Student: How does a nanobody grip a helical surface where acidic and basic side chains lie among nonpolar ones? The target is a hemerythrin domain-containing protein from Propionibacteriales.

Target sequence: MDEHFEMLDLSGDIRHCLVSGDHRRAARLLDVLGDRLAPHARREERGIFAALREKDEFVEELRGLEEEHAAFDEILAGLDPGTTDFPGRVLALLDDLSLHIDRENLGIFPIAVVTLGASGWDLVAEAGEEGAVGVSQAHRG

Starting nanobody: QLQLVESGGGLVQAGGSMRLSCAASRNISRDEVGWHRQAPGKQRELVAKIFRESTDYADSVKGRFTISRDNTKNTVYLQMNSLKVEDTAVYYCAAELYFSGKTYWGQGTQVTVSS

Computed backbone of the complex, before any changes:
Amino acid sequence: MDEHFEMLDLSGDIRHCLVSGDHRRAARLLDVLGDRLAPHARREERGIFAALREKDEFVEELRGLEEEHAAFDEILAGLDPGTTDFPGRVLALLDDLSLHIDRENLGIFPIAVVTLGASGWDLVAEAGEEGAVGVSQAHRG
Amino acid sequence: QLQLVESGGGLVQAGGSMRLSCAASRNISRDEVGWHRQAPGKQRELVAKIFRESTDYADSVKGRFTISRDNTKNTVYLQMNSLKVEDTAVYYCAAELYFSGKTYWGQGTQVTVSS
Repeated sequence: MDEHFEMLDLSGDIRHCLVSGDHRRAARLLDVLGDRLAPHARREERGIFAALREKDEFVEELRGLEEEHAAFDEILAGLDPGTTDFPGRVLALLDDLSLHIDRENLGIFPIAVVTLGASGWDLVAEAGEEGAVGVSQAHRG
Repeated sequence: QLQLVESGGGLVQAGGSMRLSCAASRNISRDEVGWHRQAPGKQRELVAKIFRESTDYADSVKGRFTISRDNTKNTVYLQMNSLKVEDTAVYYCAAELYFSGKTYWGQGTQVTVSS
């Protein structure tokens, strides 16, 4: 829960910077937000999403959430604080992120609590443990 | 959506040099980019990777190969010096995306080192 509160605080700070016209500071804070969210997105795909997919349930909703993770990569890669459309693009990104988080918190995570058995939660715990020690040959760099 | 196009491969004599380029369809400055290679009958292996200011190399190429990046051209390079016949392989560029961790691969470029 502390992590989601921190993410909402950063989003608010970014919006404030955009209102104040401080686009470079907004961009720096957006990088901080991305650095905090990327590990969570990866843990979600390895953990809860994988556990639910093993039960062959909610496959279409999971695919949508994973596609949104990839879409954030594309949006972030295209942002330039020197452009006139930068504030609008960042506000849209933050709105999309807020909706994404809401779908996880109010949808897929409560469904996982009801749906997963002991073996499913073992998989979630294992993915979190791997994330905590941070060792995957494909992801160490 | 990300597209990677390798170029610069070809035939070179042992002891020679060659520079490979990996051109990306958009900005990859946040992403982890690497060169991999696959010799006939062998598994694909990591050769070099670059992430932000950090680089890493396979032991077999340390001191001979250099990975570098030009973010203004969305391009990553592999400078290969003191080439050996054992370096003969198809060389692939790969990018692991910053946020999602999704990996995109190029189609590869052949490097052939003749004795």

Tutor: It has to cover nonpolar surface while finding partners for the charges it shields from water. All structures and binding outcomes here come from computation, not experiment. Numbering runs sequentially along each chain, without an antibody scheme.

Student: What happens with E96T and F99M in the binder's CDR3?

Tutor: Predicted affinity falls sharply. In the starting design, E96 forms a salt bridge with target R42, and F99 rests against target L37, A38, A41, H69 and F72. The variant has no reliable pose, and this pair cannot tell us which mutation is responsible.

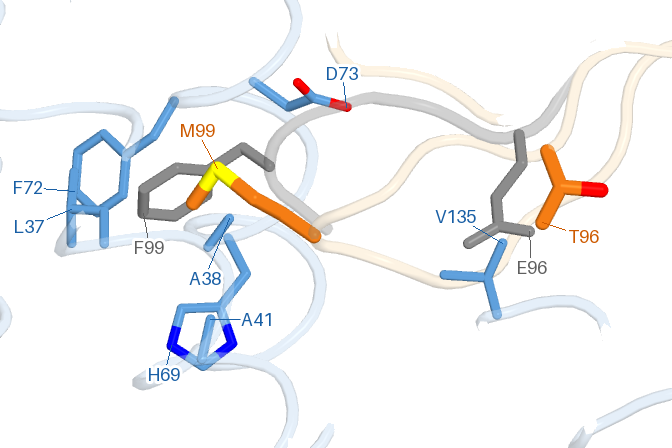
E96T and F99M, with old side chains gray, new ones orange, and target residues including L37, H69 and F72 blue. Throughout, dashed lines are the polar contacts of just the one model drawn; the description keeps to bonds found in a majority of the models.

Student: And F99M alone?

Tutor: That is enough for a large fall in predicted affinity, again without a dependable pose. Methionine is nonpolar but flexible, so I infer that this patch prefers phenylalanine's broad, rigid ring.

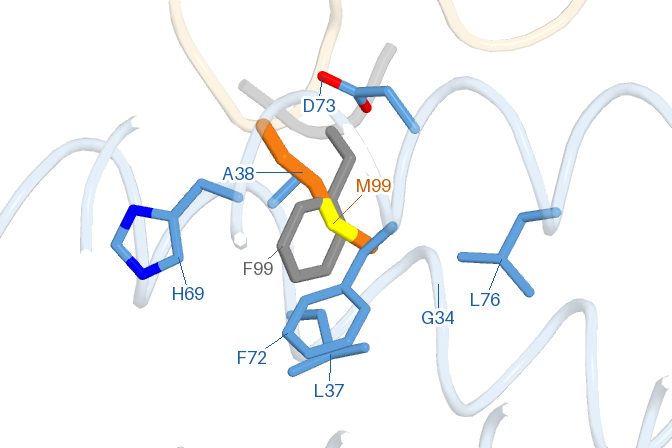
F99M beside target L37, A38, H69 and F72.

Student: What about F99I with S100M?

Tutor: Predicted affinity falls far below the incumbent's, and the new contacts are uncertain. The ring is gone, as is the S100 hydroxyl that hydrogen-bonds to target D73. Either loss could matter.

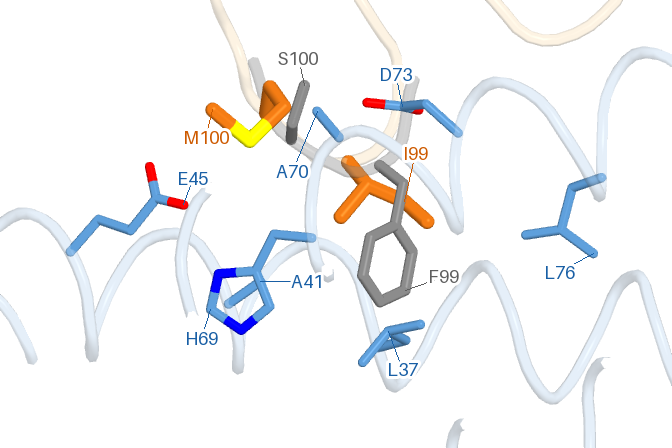
F99I and S100M near target L37, H69 and D73.

Student: How does F99H fare?

Tutor: It brings a steep fall in predicted affinity, with no trustworthy placement. Histidine is aromatic but smaller and more polar than phenylalanine, which suggests that a ring alone does not satisfy this largely nonpolar patch.

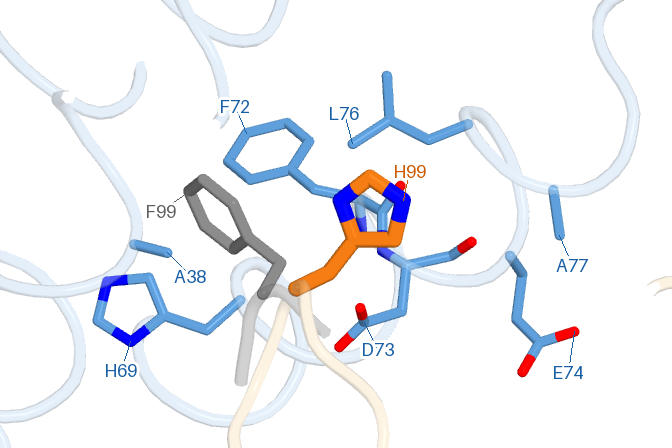
F99H laid onto the earlier design's pose, near target A38, H69 and F72.

Student: Suppose CDR3 takes E96S and Y98R?

Tutor: Predicted affinity falls heavily. Y98 lies against target G34 and L76 and hydrogen-bonds to G34 and D35. Arginine might pair with that aspartate, but no convincing complex emerges. The E96 salt bridge is removed too, so the cause stays ambiguous.

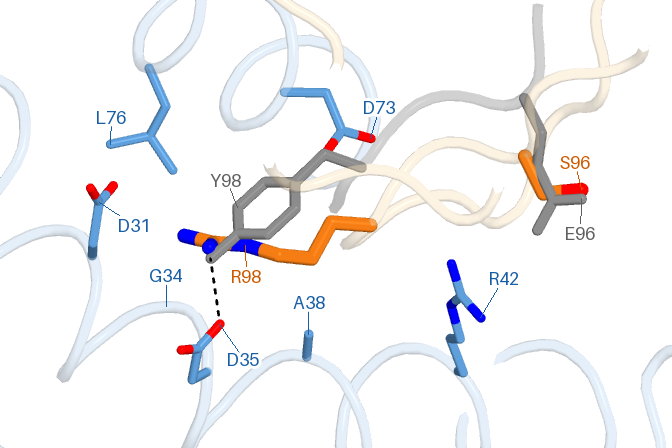
E96S and Y98R with target G34, D35, R42 and L76.

Student: What does R26Y do in CDR1?

Tutor: Here predicted affinity falls a long way. R26 pairs with target E74 and touches A77. Tyrosine's placement is unresolved, but it cannot supply the positive charge, which may explain the loss.

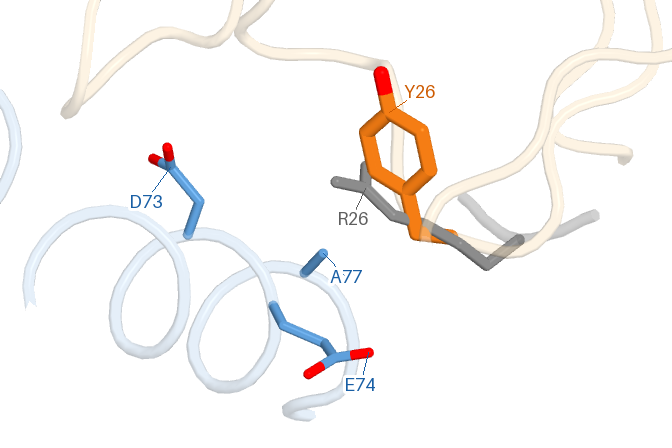
R26Y near target D73, E74 and A77.

Student: And R26S together with R52F in CDR2?

Tutor: The fall in predicted affinity is large, and the pose is uncertain. The design gives up the salt bridges from R26 to target E74 and from R52 to target D35. Neutral replacements probably suit these acids poorly, though neither mutation is isolated.

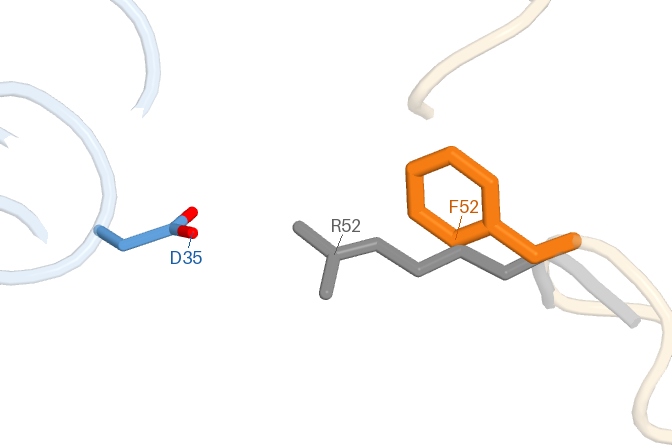
R52F laid onto the earlier design's pose, beside target D35.

Student: What about N27L in CDR1?

Tutor: Predicted affinity falls steeply. N27 simply rests on target A77, which leucine might seem able to do. With no reliable model of the variant, the contacts do not explain this.

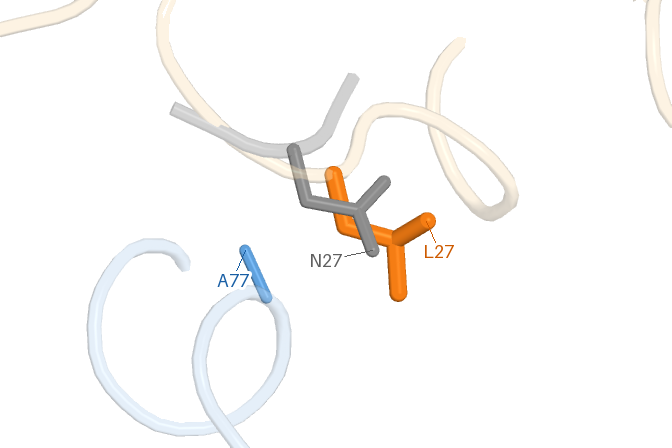
N27L beside target A77.

Student: How does E96Y compare?

Tutor: Predicted affinity falls greatly, so the starting design remains the incumbent. Tyrosine removes the charge facing target R42 and adds bulk. Either could be costly, and there is no settled pose to distinguish them.

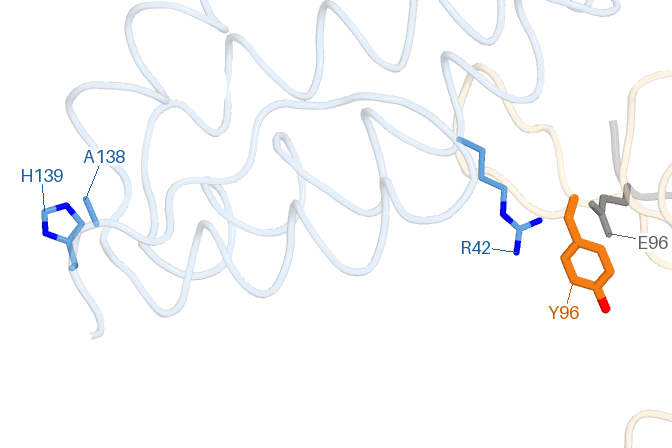
E96Y with target R42, A138 and H139.

Student: What does G101A do in CDR3?

Tutor: Predicted affinity rises, and this design becomes the incumbent. Glycine only grazes target R42 and D73, whereas alanine sits against target R42, E45 and R46, its backbone hydrogen-bonding to E45. The methyl may fill a gap and restrain the loop.

The pose also shifts. Binder R52 gains a salt bridge to target D31, and E96 reaches target V135. In exchange, binder L97 loses its backbone hydrogen bond to target R42, and S100 leaves target H69.

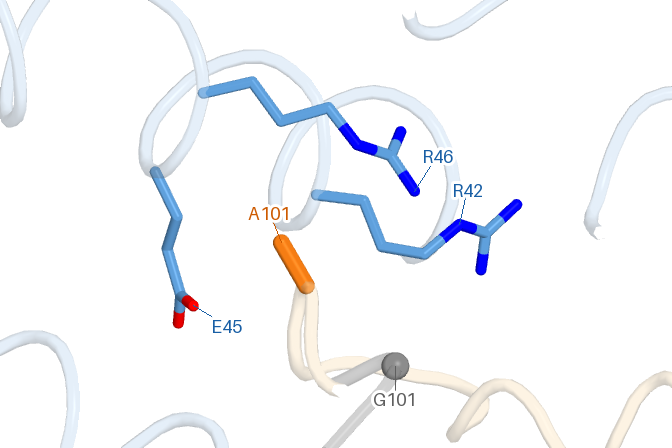
G101A with target R42, E45 and R46.

Student: With A101 carried forward, what about E96D?

Tutor: Predicted affinity is essentially unchanged, and the incumbent stays. In its shifted pose, E96 pairs with target R46 and touches V135, while the shorter aspartate makes no lasting contact. Those glutamate contacts apparently contribute little here.

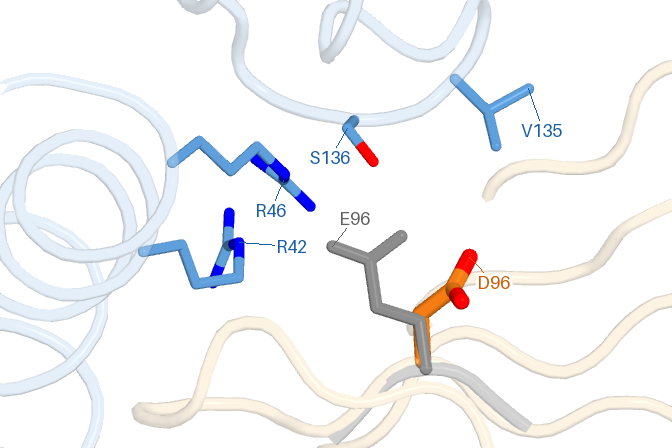
E96D near target R42, R46 and V135.

Student: And R52H?

Tutor: A sharp fall in predicted affinity follows. R52 forms salt bridges with target D31 and D35, whereas histidine only touches and hydrogen-bonds to D35. Binder Y98 also loses a hydrogen bond to the target's D31 backbone. Spanning those acids probably takes arginine's reach and charge.

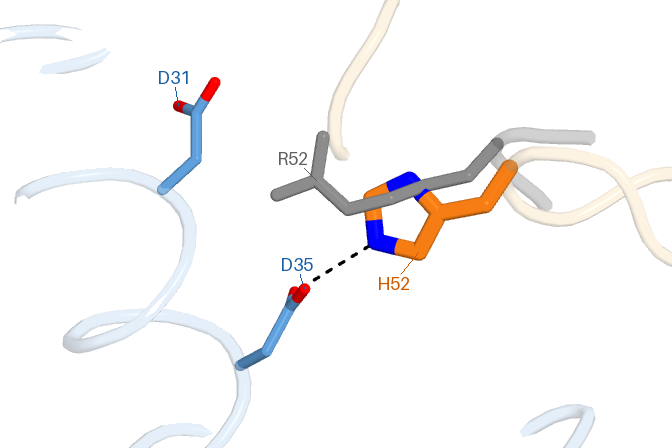
R52H beside target D31 and D35.

Student: What if F51R in CDR2 accompanies F99M?

Tutor: Predicted affinity falls drastically, leaving no credible pose. F51 hardly meets target D35, while F99 now contacts target L76 as well as its original patch. Since F99M alone is so costly in the starting design, this says little about F51R.

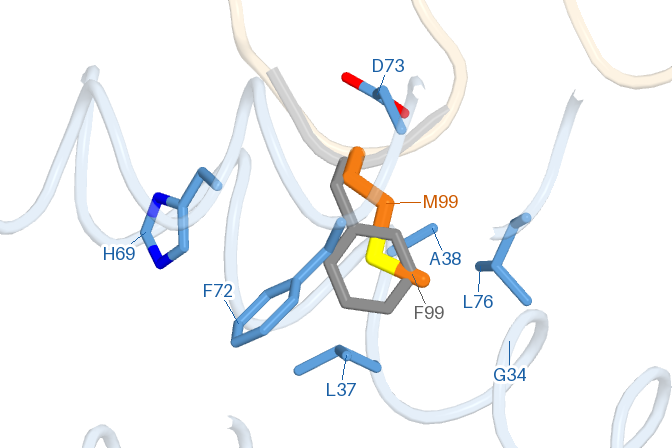
F99M among target L37, F72 and L76.

Student: How does R30K in CDR1 fare?

Tutor: Predicted affinity falls by a wide margin. Lysine keeps the salt bridge to target D31 but loses arginine's packing and hydrogen bond at target L76. Binder R52 also loses target D31, and E96 loses target V135, although S100 regains target H69. Charge alone seems insufficient: arginine's branched tip can engage an acid and a backbone carbonyl together.

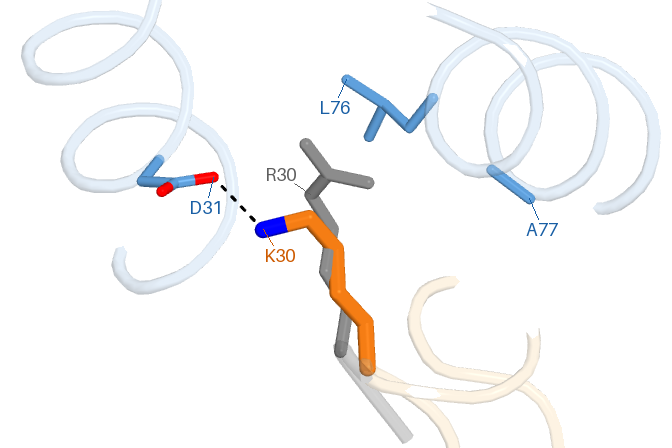
R30K with target D31, L76 and A77.

Student: What about K49W in CDR2 with F99H?

Tutor: There is a large fall in predicted affinity, and the complex is poorly defined. K49 only brushes target V135. Losing F99's nonpolar packing could account for the result, as with F99H alone, so tryptophan's effect is unknown.

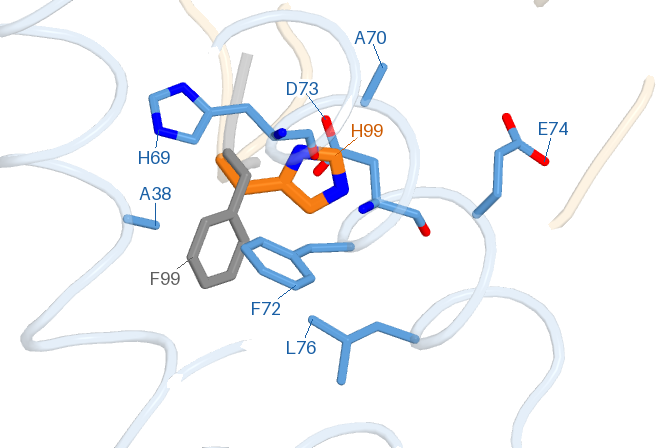
F99H laid onto the earlier design's pose, near target H69, F72 and L76.

Student: And R30K with A101Y?

Tutor: Predicted affinity falls far short of the incumbent's. K30 again holds target D31 without reaching L76. Y101 keeps the backbone bond to target E45 and packing with E45 and R46, but loses R42. R30K already causes a large fall, so tyrosine cannot be judged separately.

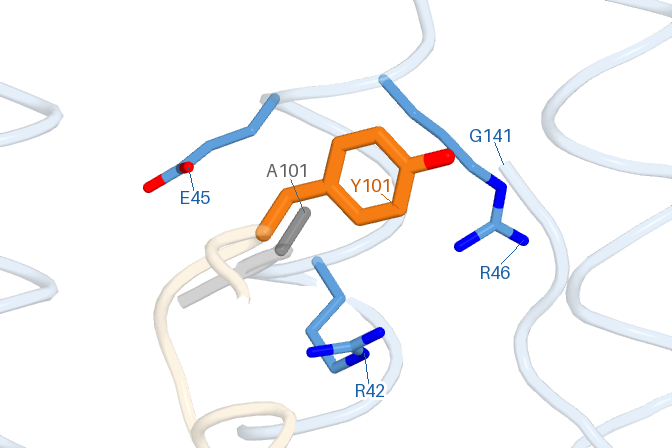
A101Y near target R42, E45 and R46.

Student: What happens with E32V in CDR1 and E96D?

Tutor: Predicted affinity rises, and both mutations join the incumbent. Beforehand, both glutamates touch target V135, and E96 pairs with target R46. Now the pose shifts, and V32 lies against V133 in a target loop. D96 nestles by target G131 and V133 and hydrogen-bonds to the backbone of A132, V133 and G134. Binder T103 gains contact with target A132, while Y98 loses its bond to the target's D31 backbone.

E96D alone changes little, so valine may help bring the loop within aspartate's reach. Without a design carrying only E32V, that remains an inference.

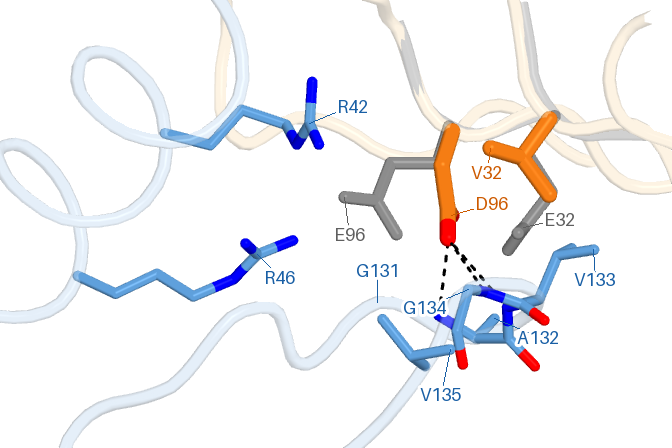
E32V and E96D with target G131, A132, V133 and G134.

Student: Which design is best overall?

Tutor: The one carrying E32V, E96D and G101A. Its predicted affinity is far above the starting design's, and its interface is modelled with confidence.

Its sequence: QLQLVESGGGLVQAGGSMRLSCAASRNISRDVVGWHRQAPGKQRELVAKIFRESTDYADSVKGRFTISRDNTKNTVYLQMNSLKVEDTAVYYCAADLYFSAKTYWGQGTQVTVSS

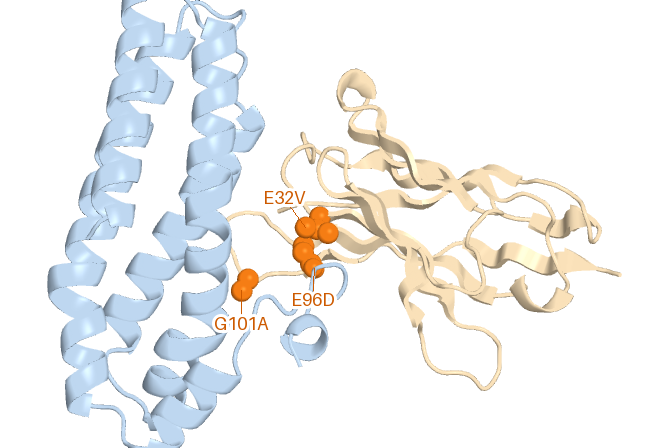
The whole final complex, with the target pale blue, the binder pale orange, and side chains changed from the start as orange spheres.

Student: So what does this target want from a binder?

Tutor: The predictions favor phenylalanine at binder position 99, against the helical patch around target L37, A38 and F72. Beside it, Y98 and S100 hydrogen-bond to target D35 and D73 respectively, though neither is changed alone. Arginines are favored at 30 and 52, facing the target's D31 and D35. R26 and N27 are worth keeping for less clear reasons, since in the final model both touch only target A77.

Alanine is favored over glycine at 101, next to target E45, and the pairing of a small nonpolar V32 with a short acidic D96 suits the target's loop. The predictions argue against methionine or histidine at 99, lysine at 30, histidine at 52, leucine at 27 and tyrosine at 26 or 96. Even replacements that preserve charge or nonpolar character can lower predicted affinity when their shape differs.